Designing a small helical binder for a STAS domain

The site on this STAS domain-containing protein from Planctomycetota poses a problem of mixed chemistry. Greasy leucines and isoleucines lie among small polar side chains and charges of both signs, so a binder must cover the hydrocarbon while leaving the charged groups either partnered or wet.

The target sequence is: MNFSHEIFGDVAVVHAPDELTEAQVPALMDTCDRLGFAQVVLELDSTEVMDSAALTALLDLDDALAAKGGALKLATSNPINRQILRLTRIDQRILVFDSLVDAVKSFR

The starting binder, of 88 residues, is: MISEEKANEIFEAARRLVEESDKLSDEDKKDLFHWLRFFRYLLSSGDSPEEVIKDLALLPELTFKTVSPEAFQDFFEDIVGLLKEVLQ

In silico complex, binder last:
């Protein structure tokens, strides 16, 4: 499985599917590894389900990108996803934006 | 405040409780192992364990896939118990 993605200069945008759970984590990590970008935005507006494996993968991915001098940023206006990121404290470590455009611009 | 060494002790004790459970399915054990890795991160961030666990208990009311609410609460109550033993 491969995640849909787009390139904006030195930023890679990766689109998460409707289910981002343990079954999808290998494909997320492989997509980001193959792209080779240090600056990644994961777009979550279509994501309807997450689990504990997904949370751990976000932290692992951010660590891997930081090791390259970059970062993971998240983009979603979905209020349920925003609440999950808040309750789990992901939003205290990984910047979360309401819009994809703002997330991409933040790298500049 | 918890040192990395104390966090490791709590993690290993909690891991054994999950592994040794007769009542958890293999799928539930896998989910809780991911929670253990994530919770170690949260403990190192300096937040109160009680406040974090209270917030995480709200996740079953959302579109978040995890173990049953009962198993979730039992798991975090065990972690709180281990924390109290270590901090006292």
């Amino acid at each position: 499985m491969n995640f849909s993605h787009e390139i904006f200069g030195d930023v890679a945008v990766v689109h998460a599917p409707d289910e981002l759970t343990e079954a999808q984590v290998p494909a997320l990590m492989d997509t980001c590894d193959r792209l080779g970008f240090a600056q990644v935005v994961l777009e979550l507006d279509s994501t309807e389900v997450m689990d504990s494996a997904a949370l751990t993968a976000l932290l692992d991915l951010d660590d891997a990108l930081a090791a390259k001098g970059g970062a993971l940023k998240l983009a979603t206006s979905n209020p349920i996803n925003r609440q999950i990121l808040r309750l789990t404290r992901i939003d205290q470590r990984i910047l979360v934006f309401d819009s994809l455009v703002d997330a991409v611009k933040s790298f500049r | 405040m918890i040192s990395e060494e104390k966090a490791n002790e709590i993690f290993e004790a909690a891991r054994r409780l999950v592994e040794e459970s007769d009542k958890l399915s293999d799928e539930d054990k896998k989910d809780l192992f991911h929670w253990l890795r994530f919770f170690r991160y949260l403990l190192s961030s300096g937040d109160s364990p009680e406040e974090v666990i209270k917030d995480l208990a709200l996740l079953p009311e959302l579109t978040f896939k995890t173990v049953s609410p009962e198993a979730f609460q039992d798991f975090f109550e065990d972690i709180v118990g281990l924390l109290k033993e270590v901090l006292q």

All structures and binding outcomes here are computer predictions, not measurements. The binder presents its second and third helices and adjoining loops to the target. Each round alters the current lead, initially the starting design, and substitutions always refer to the binder.

Round 1 makes Asp47Glu and Phe64His. Asp47 forms a salt bridge with target Arg89, while loop residue Phe64 rests on target Met50, Asp51, Leu55 and Ile84. In predicted binding, the pair is a large step backward. Glu47 keeps the bridge, but His64 touches only target Val49, and neighbouring hydrogen bonds to the target backbone disappear. Uncovering the hydrophobic patch is a likely cost.

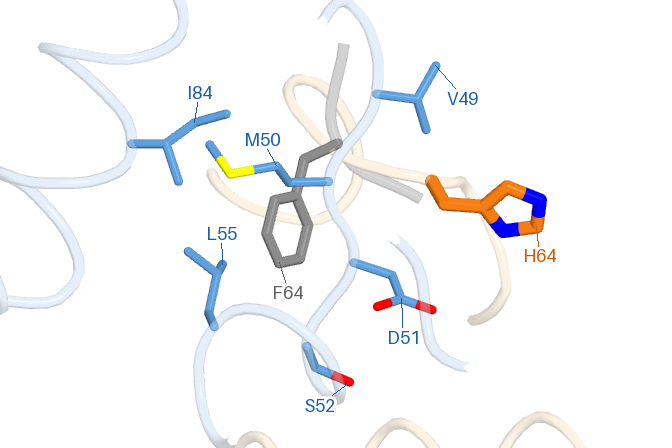
Phe64His near target Val49, Met50, Leu55 and Ile84, with the old side chain gray, the new one orange and target residues blue. Throughout, dashed lines are the polar contacts of just the one model drawn; a bond that most other predictions lack is treated as absent in the text.

Round 2 combines Asp47Glu with Asp31Glu, in helix 2, where the aspartate hydrogen-bonds to target Ser52. The computed outcome for target engagement is a heavy loss. The model finds no reliable arrangement of the complex, so we cannot tell which longer acid matters.

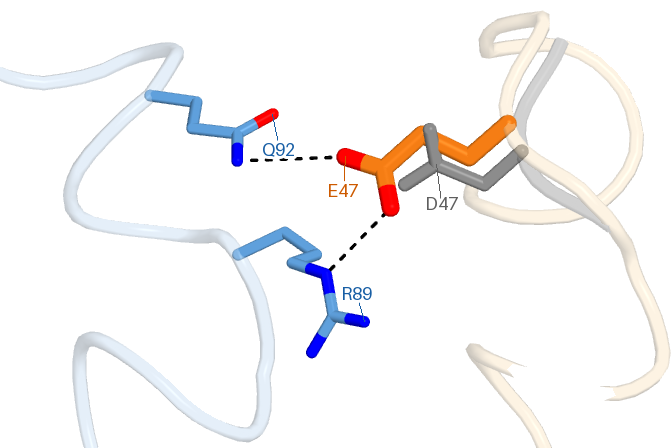
Asp47Glu beside target Arg89 and Gln92.

Round 3 tries Asp31Asn, Arg37Glu and Leu62Ile. Besides the bond from Asp31, this concerns Arg37, which touches target Thr56 and pairs with target Asp60, and Leu62, which meets target Gln83 and Ile84. Of lead and variant, the lead is predicted to bind far better. The variant's placement is uncertain, leaving no contacts to explain why.

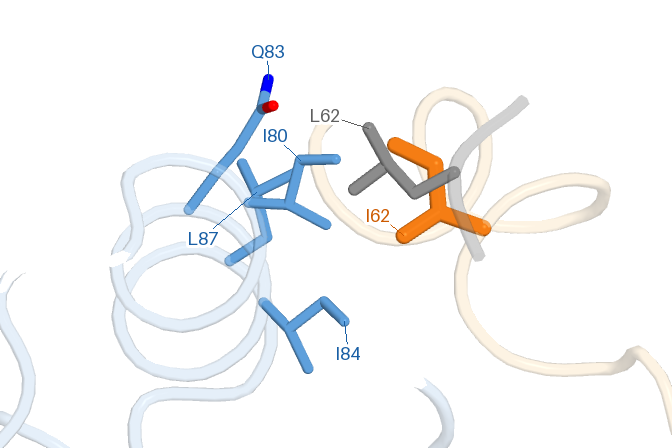
Leu62Ile near target Gln83, Ile84 and Leu87.

Round 4 introduces Asp31Tyr and Phe64Gln, replacing the partner of target Ser52 and the ring over target Leu55 and Ile84. For modelled binding, this is a major setback. No dependable complex emerges; as with histidine, a polar residue at 64 may leave the patch poorly covered.

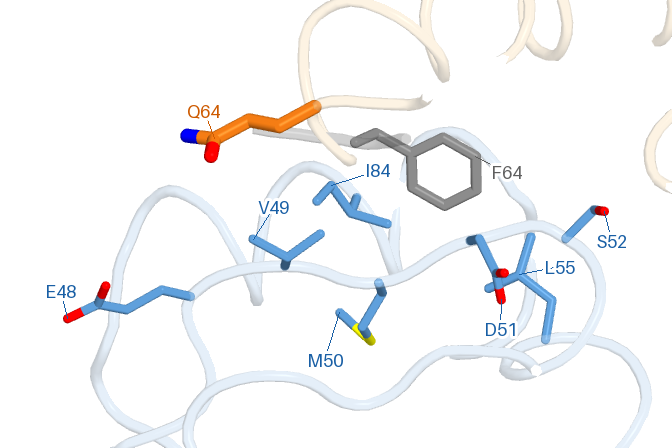
Phe64Gln, laid onto the earlier pose, near target Met50, Leu55 and Ile84.

Round 5 makes Asp55Tyr and Thr63Val. Asp55, in helix 3, touches target Leu87 and bridges to target Arg89; Thr63 hydrogen-bonds to the backbone of target Glu48. The predicted result for engagement is a steep loss. The variant cannot be placed with confidence, though neither new side chain could reproduce its predecessor's polar interaction.

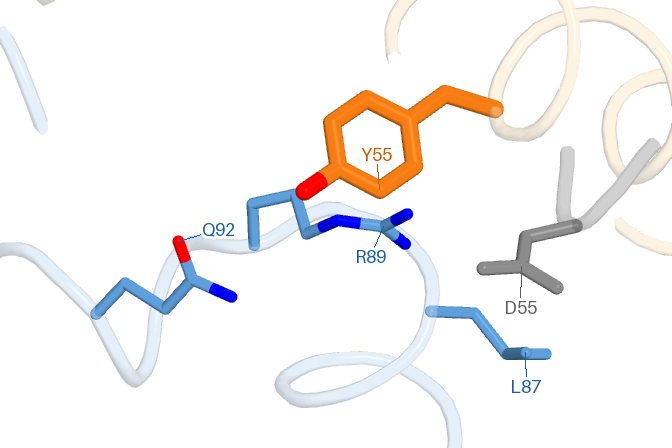
Asp55Tyr, laid onto the earlier pose, beside target Leu87 and Arg89.

Round 6 pairs Thr63Val with Phe64Pro, changing both the hydrogen-bonding threonine and the ring on the hydrophobic patch. Of the two designs, the variant is the better predicted binder and becomes the current lead. Val63 now lies against target Asp51, Ser52, Leu55 and Ile84, while Pro64 meets target Val49 and Asp51. Valine has largely inherited the phenylalanine's job, perhaps because proline reshapes the loop. Neither substitution is tested alone.

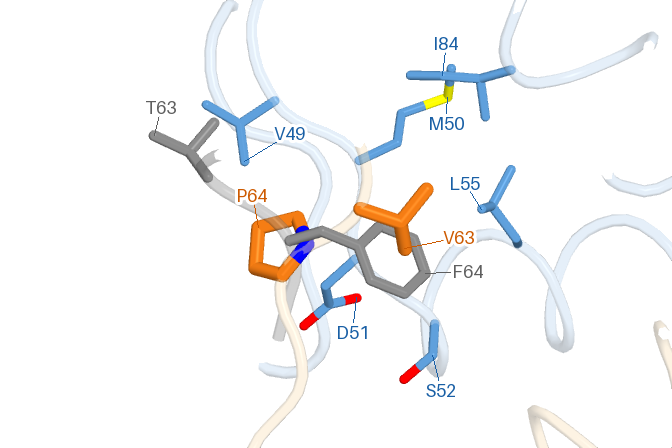
Thr63Val and Phe64Pro near target Val49, Asp51, Leu55 and Ile84, with the old binder laid onto the new pose.

Round 7 tests Phe38Ile and Asp55Tyr. Phe38, in helix 2, lies on target Ser52, Leu55 and Thr88, and Asp55 still pairs with target Arg89. In terms of expected binding, this is a step backward. Ile38 keeps the same neighbours, but Tyr55 offers the arginine a hydrogen bond in place of a salt bridge, and some other ion pairs vanish. Weaker electrostatics may contribute, as may isoleucine's poorer fit to a helix.

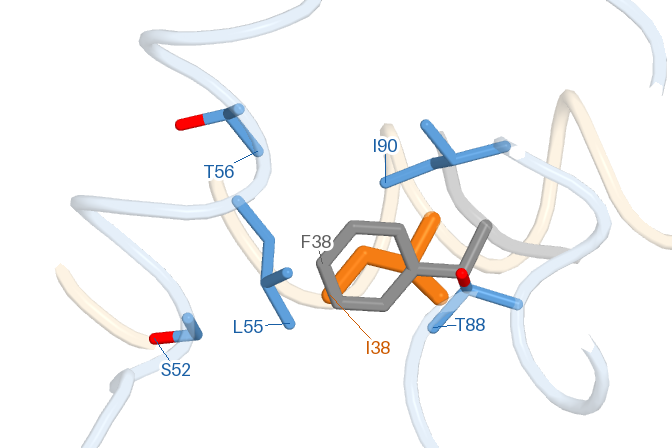
Phe38Ile among target Ser52, Leu55 and Thr88.

Round 8 brings Asp31Glu, Arg37Glu and Leu42Ile to helix 2. Asp31 bonds to target Ser52, Arg37 touches target Leu59 and bridges to target Asp60 and Asp63, and Leu42 leans on target Arg89. The computed outcome is an improvement, and all three are carried forward. Glu31 only grazes the serine and Glu37 has no lasting partner, but Ile42 moves onto target Leu87, and binder Phe38 gains target Thr56 and Ile90. Better packing may outweigh the lost polar contacts. Both glutamates appeared in earlier losing variants, so context matters.

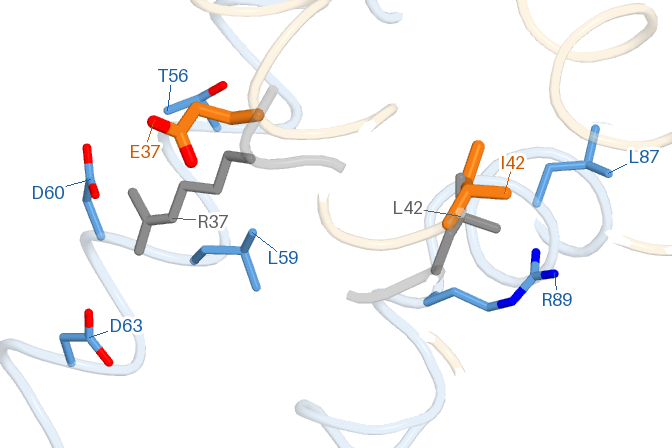
Arg37Glu and Leu42Ile with target Asp60, Asp63, Leu87 and Arg89.

Round 9 makes His34Asp and Tyr41Arg, also in helix 2. His34 covers target Ser52, Ala53 and Thr56, while Tyr41 lies against target Leu59 and Arg93. Between lead and variant, the prediction strongly favors the lead. Arg41 gains salt bridges to target Asp60 and Asp63 but approaches target Arg93, and Asp34 sits near target Glu22. Like-charge repulsion and lost packing nearby probably outweigh the new bridges.

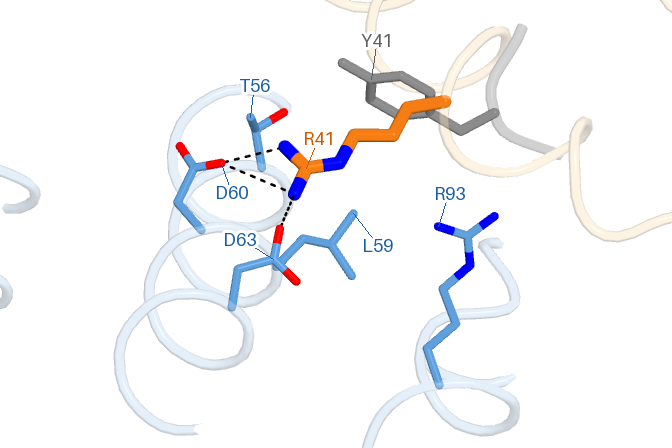
Tyr41Arg near target Asp60, Asp63 and Arg93, with the old binder laid onto the new pose.

Round 10 tries Glu31Gln, Tyr41Trp and Leu59Met. Glu31 skims target Ser52, Tyr41 meets target Leu59 and Arg93, and the binder's own Leu59, in helix 3, contacts target Leu87 and Thr88. Predicted binding takes a large step backward. The docking is unresolved, so crowding by tryptophan is only a guess.

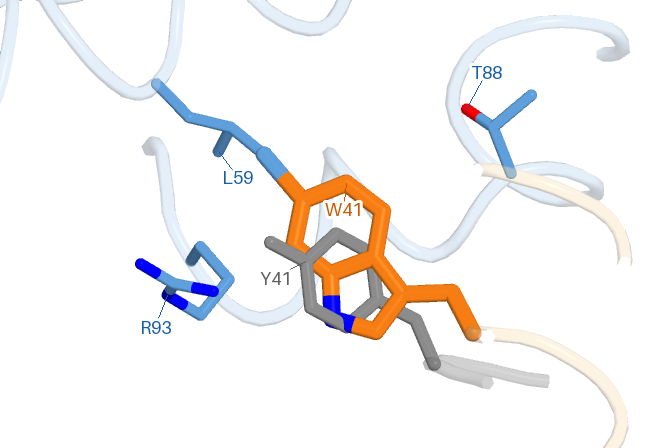
Tyr41Trp near target Leu59, Thr88 and Arg93.

Round 11 combines Phe38Tyr, Asp55Leu and Val63Leu. Phe38 spans target residues including Leu55, Thr88 and Ile90, Asp55 pairs with target Arg89, and Val63 covers target Leu55 and Ile84. The modelled effect on engagement is a severe loss. No trustworthy structure results; burying a hydroxyl and removing a salt bridge are both plausible costs.

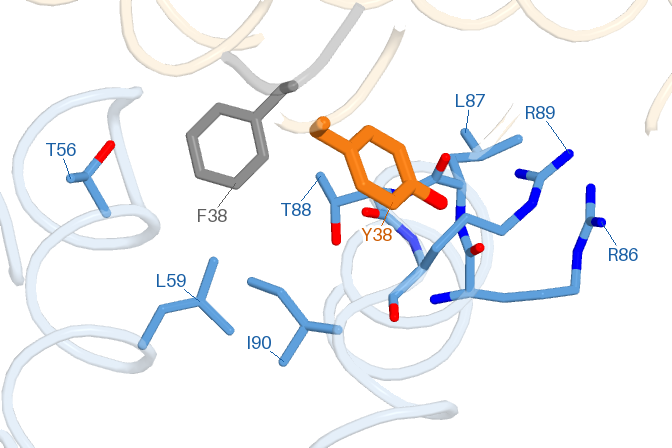
Phe38Tyr, laid onto the earlier pose, near target Leu59, Thr88 and Ile90.

Round 12 makes His34Gln, Asp55Gln and Leu62His. The old residues contact, respectively, target Ser52, Ala53 and Thr56; Leu87 and Arg89; and Gln83 and Ile84. Of the two designs, the current lead is expected to bind much better. The variant has no settled position, and its three changes cannot be separated.

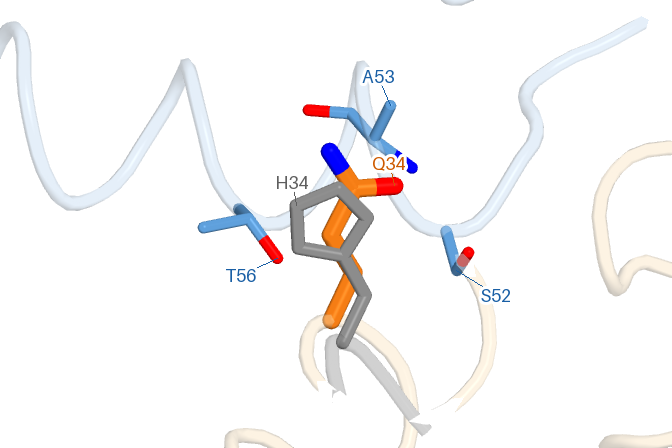
His34Gln, laid onto the earlier pose, beside target Ser52, Ala53 and Thr56.

Round 13 introduces Phe38Leu and Tyr41Leu, replacing the ring that reaches from target Ser52 to Ile90 and the ring beside target Leu59 and Arg93. In predicted binding this is an improvement, and the variant becomes the current lead. Leu38 keeps target Ser52, Leu55 and Thr56 but releases Thr88 and Ile90. Leu41 retains the tyrosine's partners, and binder Ile42 gains target Thr88. Compact, helix-friendly leucines may let this helix seat more comfortably.

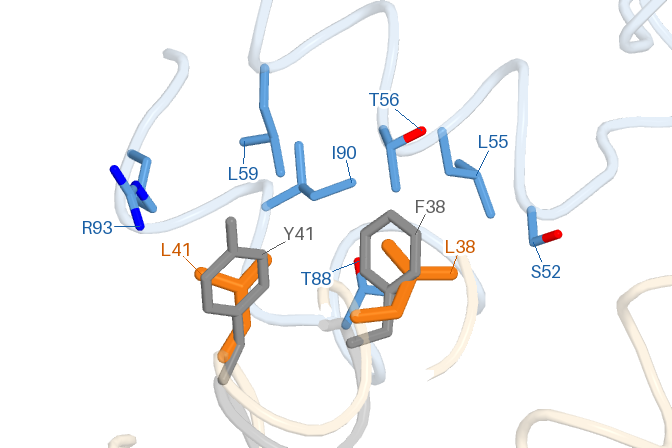
Phe38Leu and Tyr41Leu with target Leu55, Thr56, Leu59 and Arg93.

Round 14 tests Phe33Asp in helix 2 and Val86Ile in helix 4, where neither old residue steadily touches the target. The computed outcome is a large loss. The replacements make no steady contact either, yet binder residues 34, 41 and 59 each lose packing. The effect seems indirect: aspartate in place of phenylalanine may disturb the binder's own fold.

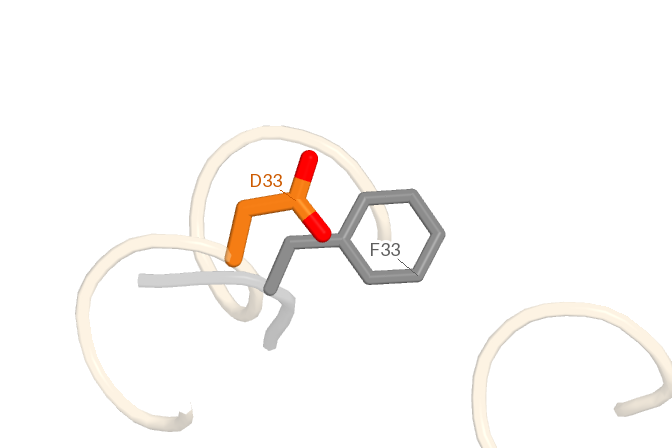
Phe33Asp, with the old binder laid onto the new pose and no target residue close enough to draw.

Round 15 makes Glu37Arg, Ser44Leu and Val63Ile. Glu37 brushes target Thr56, Ser44 has no regular partner, and Val63 rests on target Asp51, Leu55 and Ile84. Neither design is clearly the better predicted binder, so the lead stays. Arg37 restores the bridge to target Asp60, Ile63 adds target Met50 and Ser52, and Leu44 stays clear, while binder Leu59 loses target Leu87. Gains and losses may cancel.

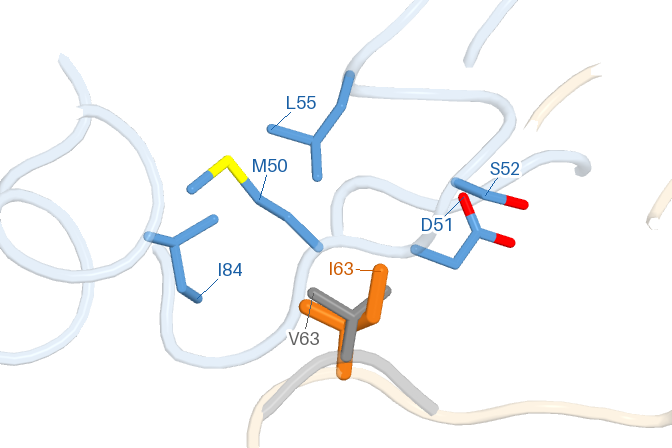
Val63Ile among target Met50, Asp51, Leu55 and Ile84.

Round 16 tries Arg15Lys, in helix 1 with no steady target contact, and Leu58Glu, in helix 3 against target Leu87. For predicted binding this is about even, and the lead is kept. Lys15 remains uninvolved, while Glu58 still touches the leucine and hydrogen-bonds to target Gln83. Position 58 is probably exposed enough to tolerate charge.

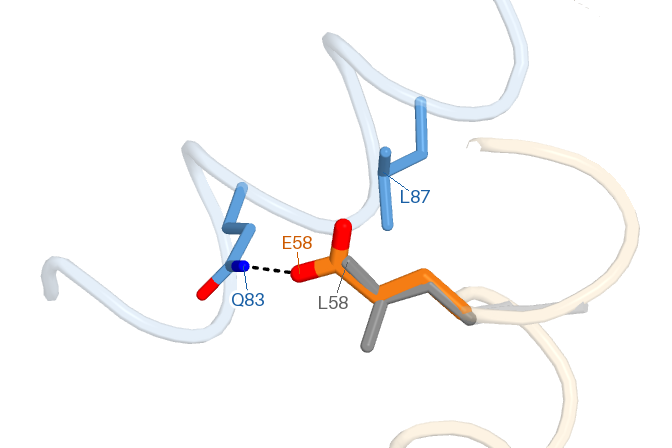
Leu58Glu beside target Gln83 and Leu87.

The best design comes from round 13 and carries Asp31Glu, Arg37Glu, Phe38Leu, Tyr41Leu, Leu42Ile, Thr63Val and Phe64Pro. It is predicted to bind far better than the start, with a confidently modelled interface.

Its sequence is: MISEEKANEIFEAARRLVEESDKLSDEDKKELFHWLELFRLILSSGDSPEEVIKDLALLPELVPKTVSPEAFQDFFEDIVGLLKEVLQ

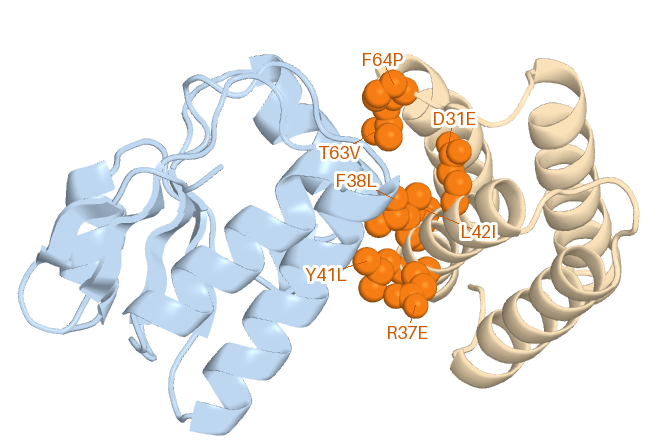
The final complex, with the target pale blue, the binder pale orange and side chains that differ from the start as orange spheres.

What does this target want? The predictions favor medium-sized aliphatic side chains at binder positions 38, 41, 42, 59 and 62, covering target Leu55, Leu59, Ile84, Leu87 and Thr88. In the loop, they favor valine or isoleucine at 63 alongside proline at 64. They also favor keeping His34 against target Ser52, Ala53 and Thr56, and Asp47 and Asp55 paired with target Arg89. Positions 37 and 58 appear more permissive.

The predictions argue against like charges near target Glu22 or Arg93, larger rings at 38 or 41, polar residues at 64, and an acid in place of binder Phe33. Because every round changes several residues, these preferences are inferences from combinations.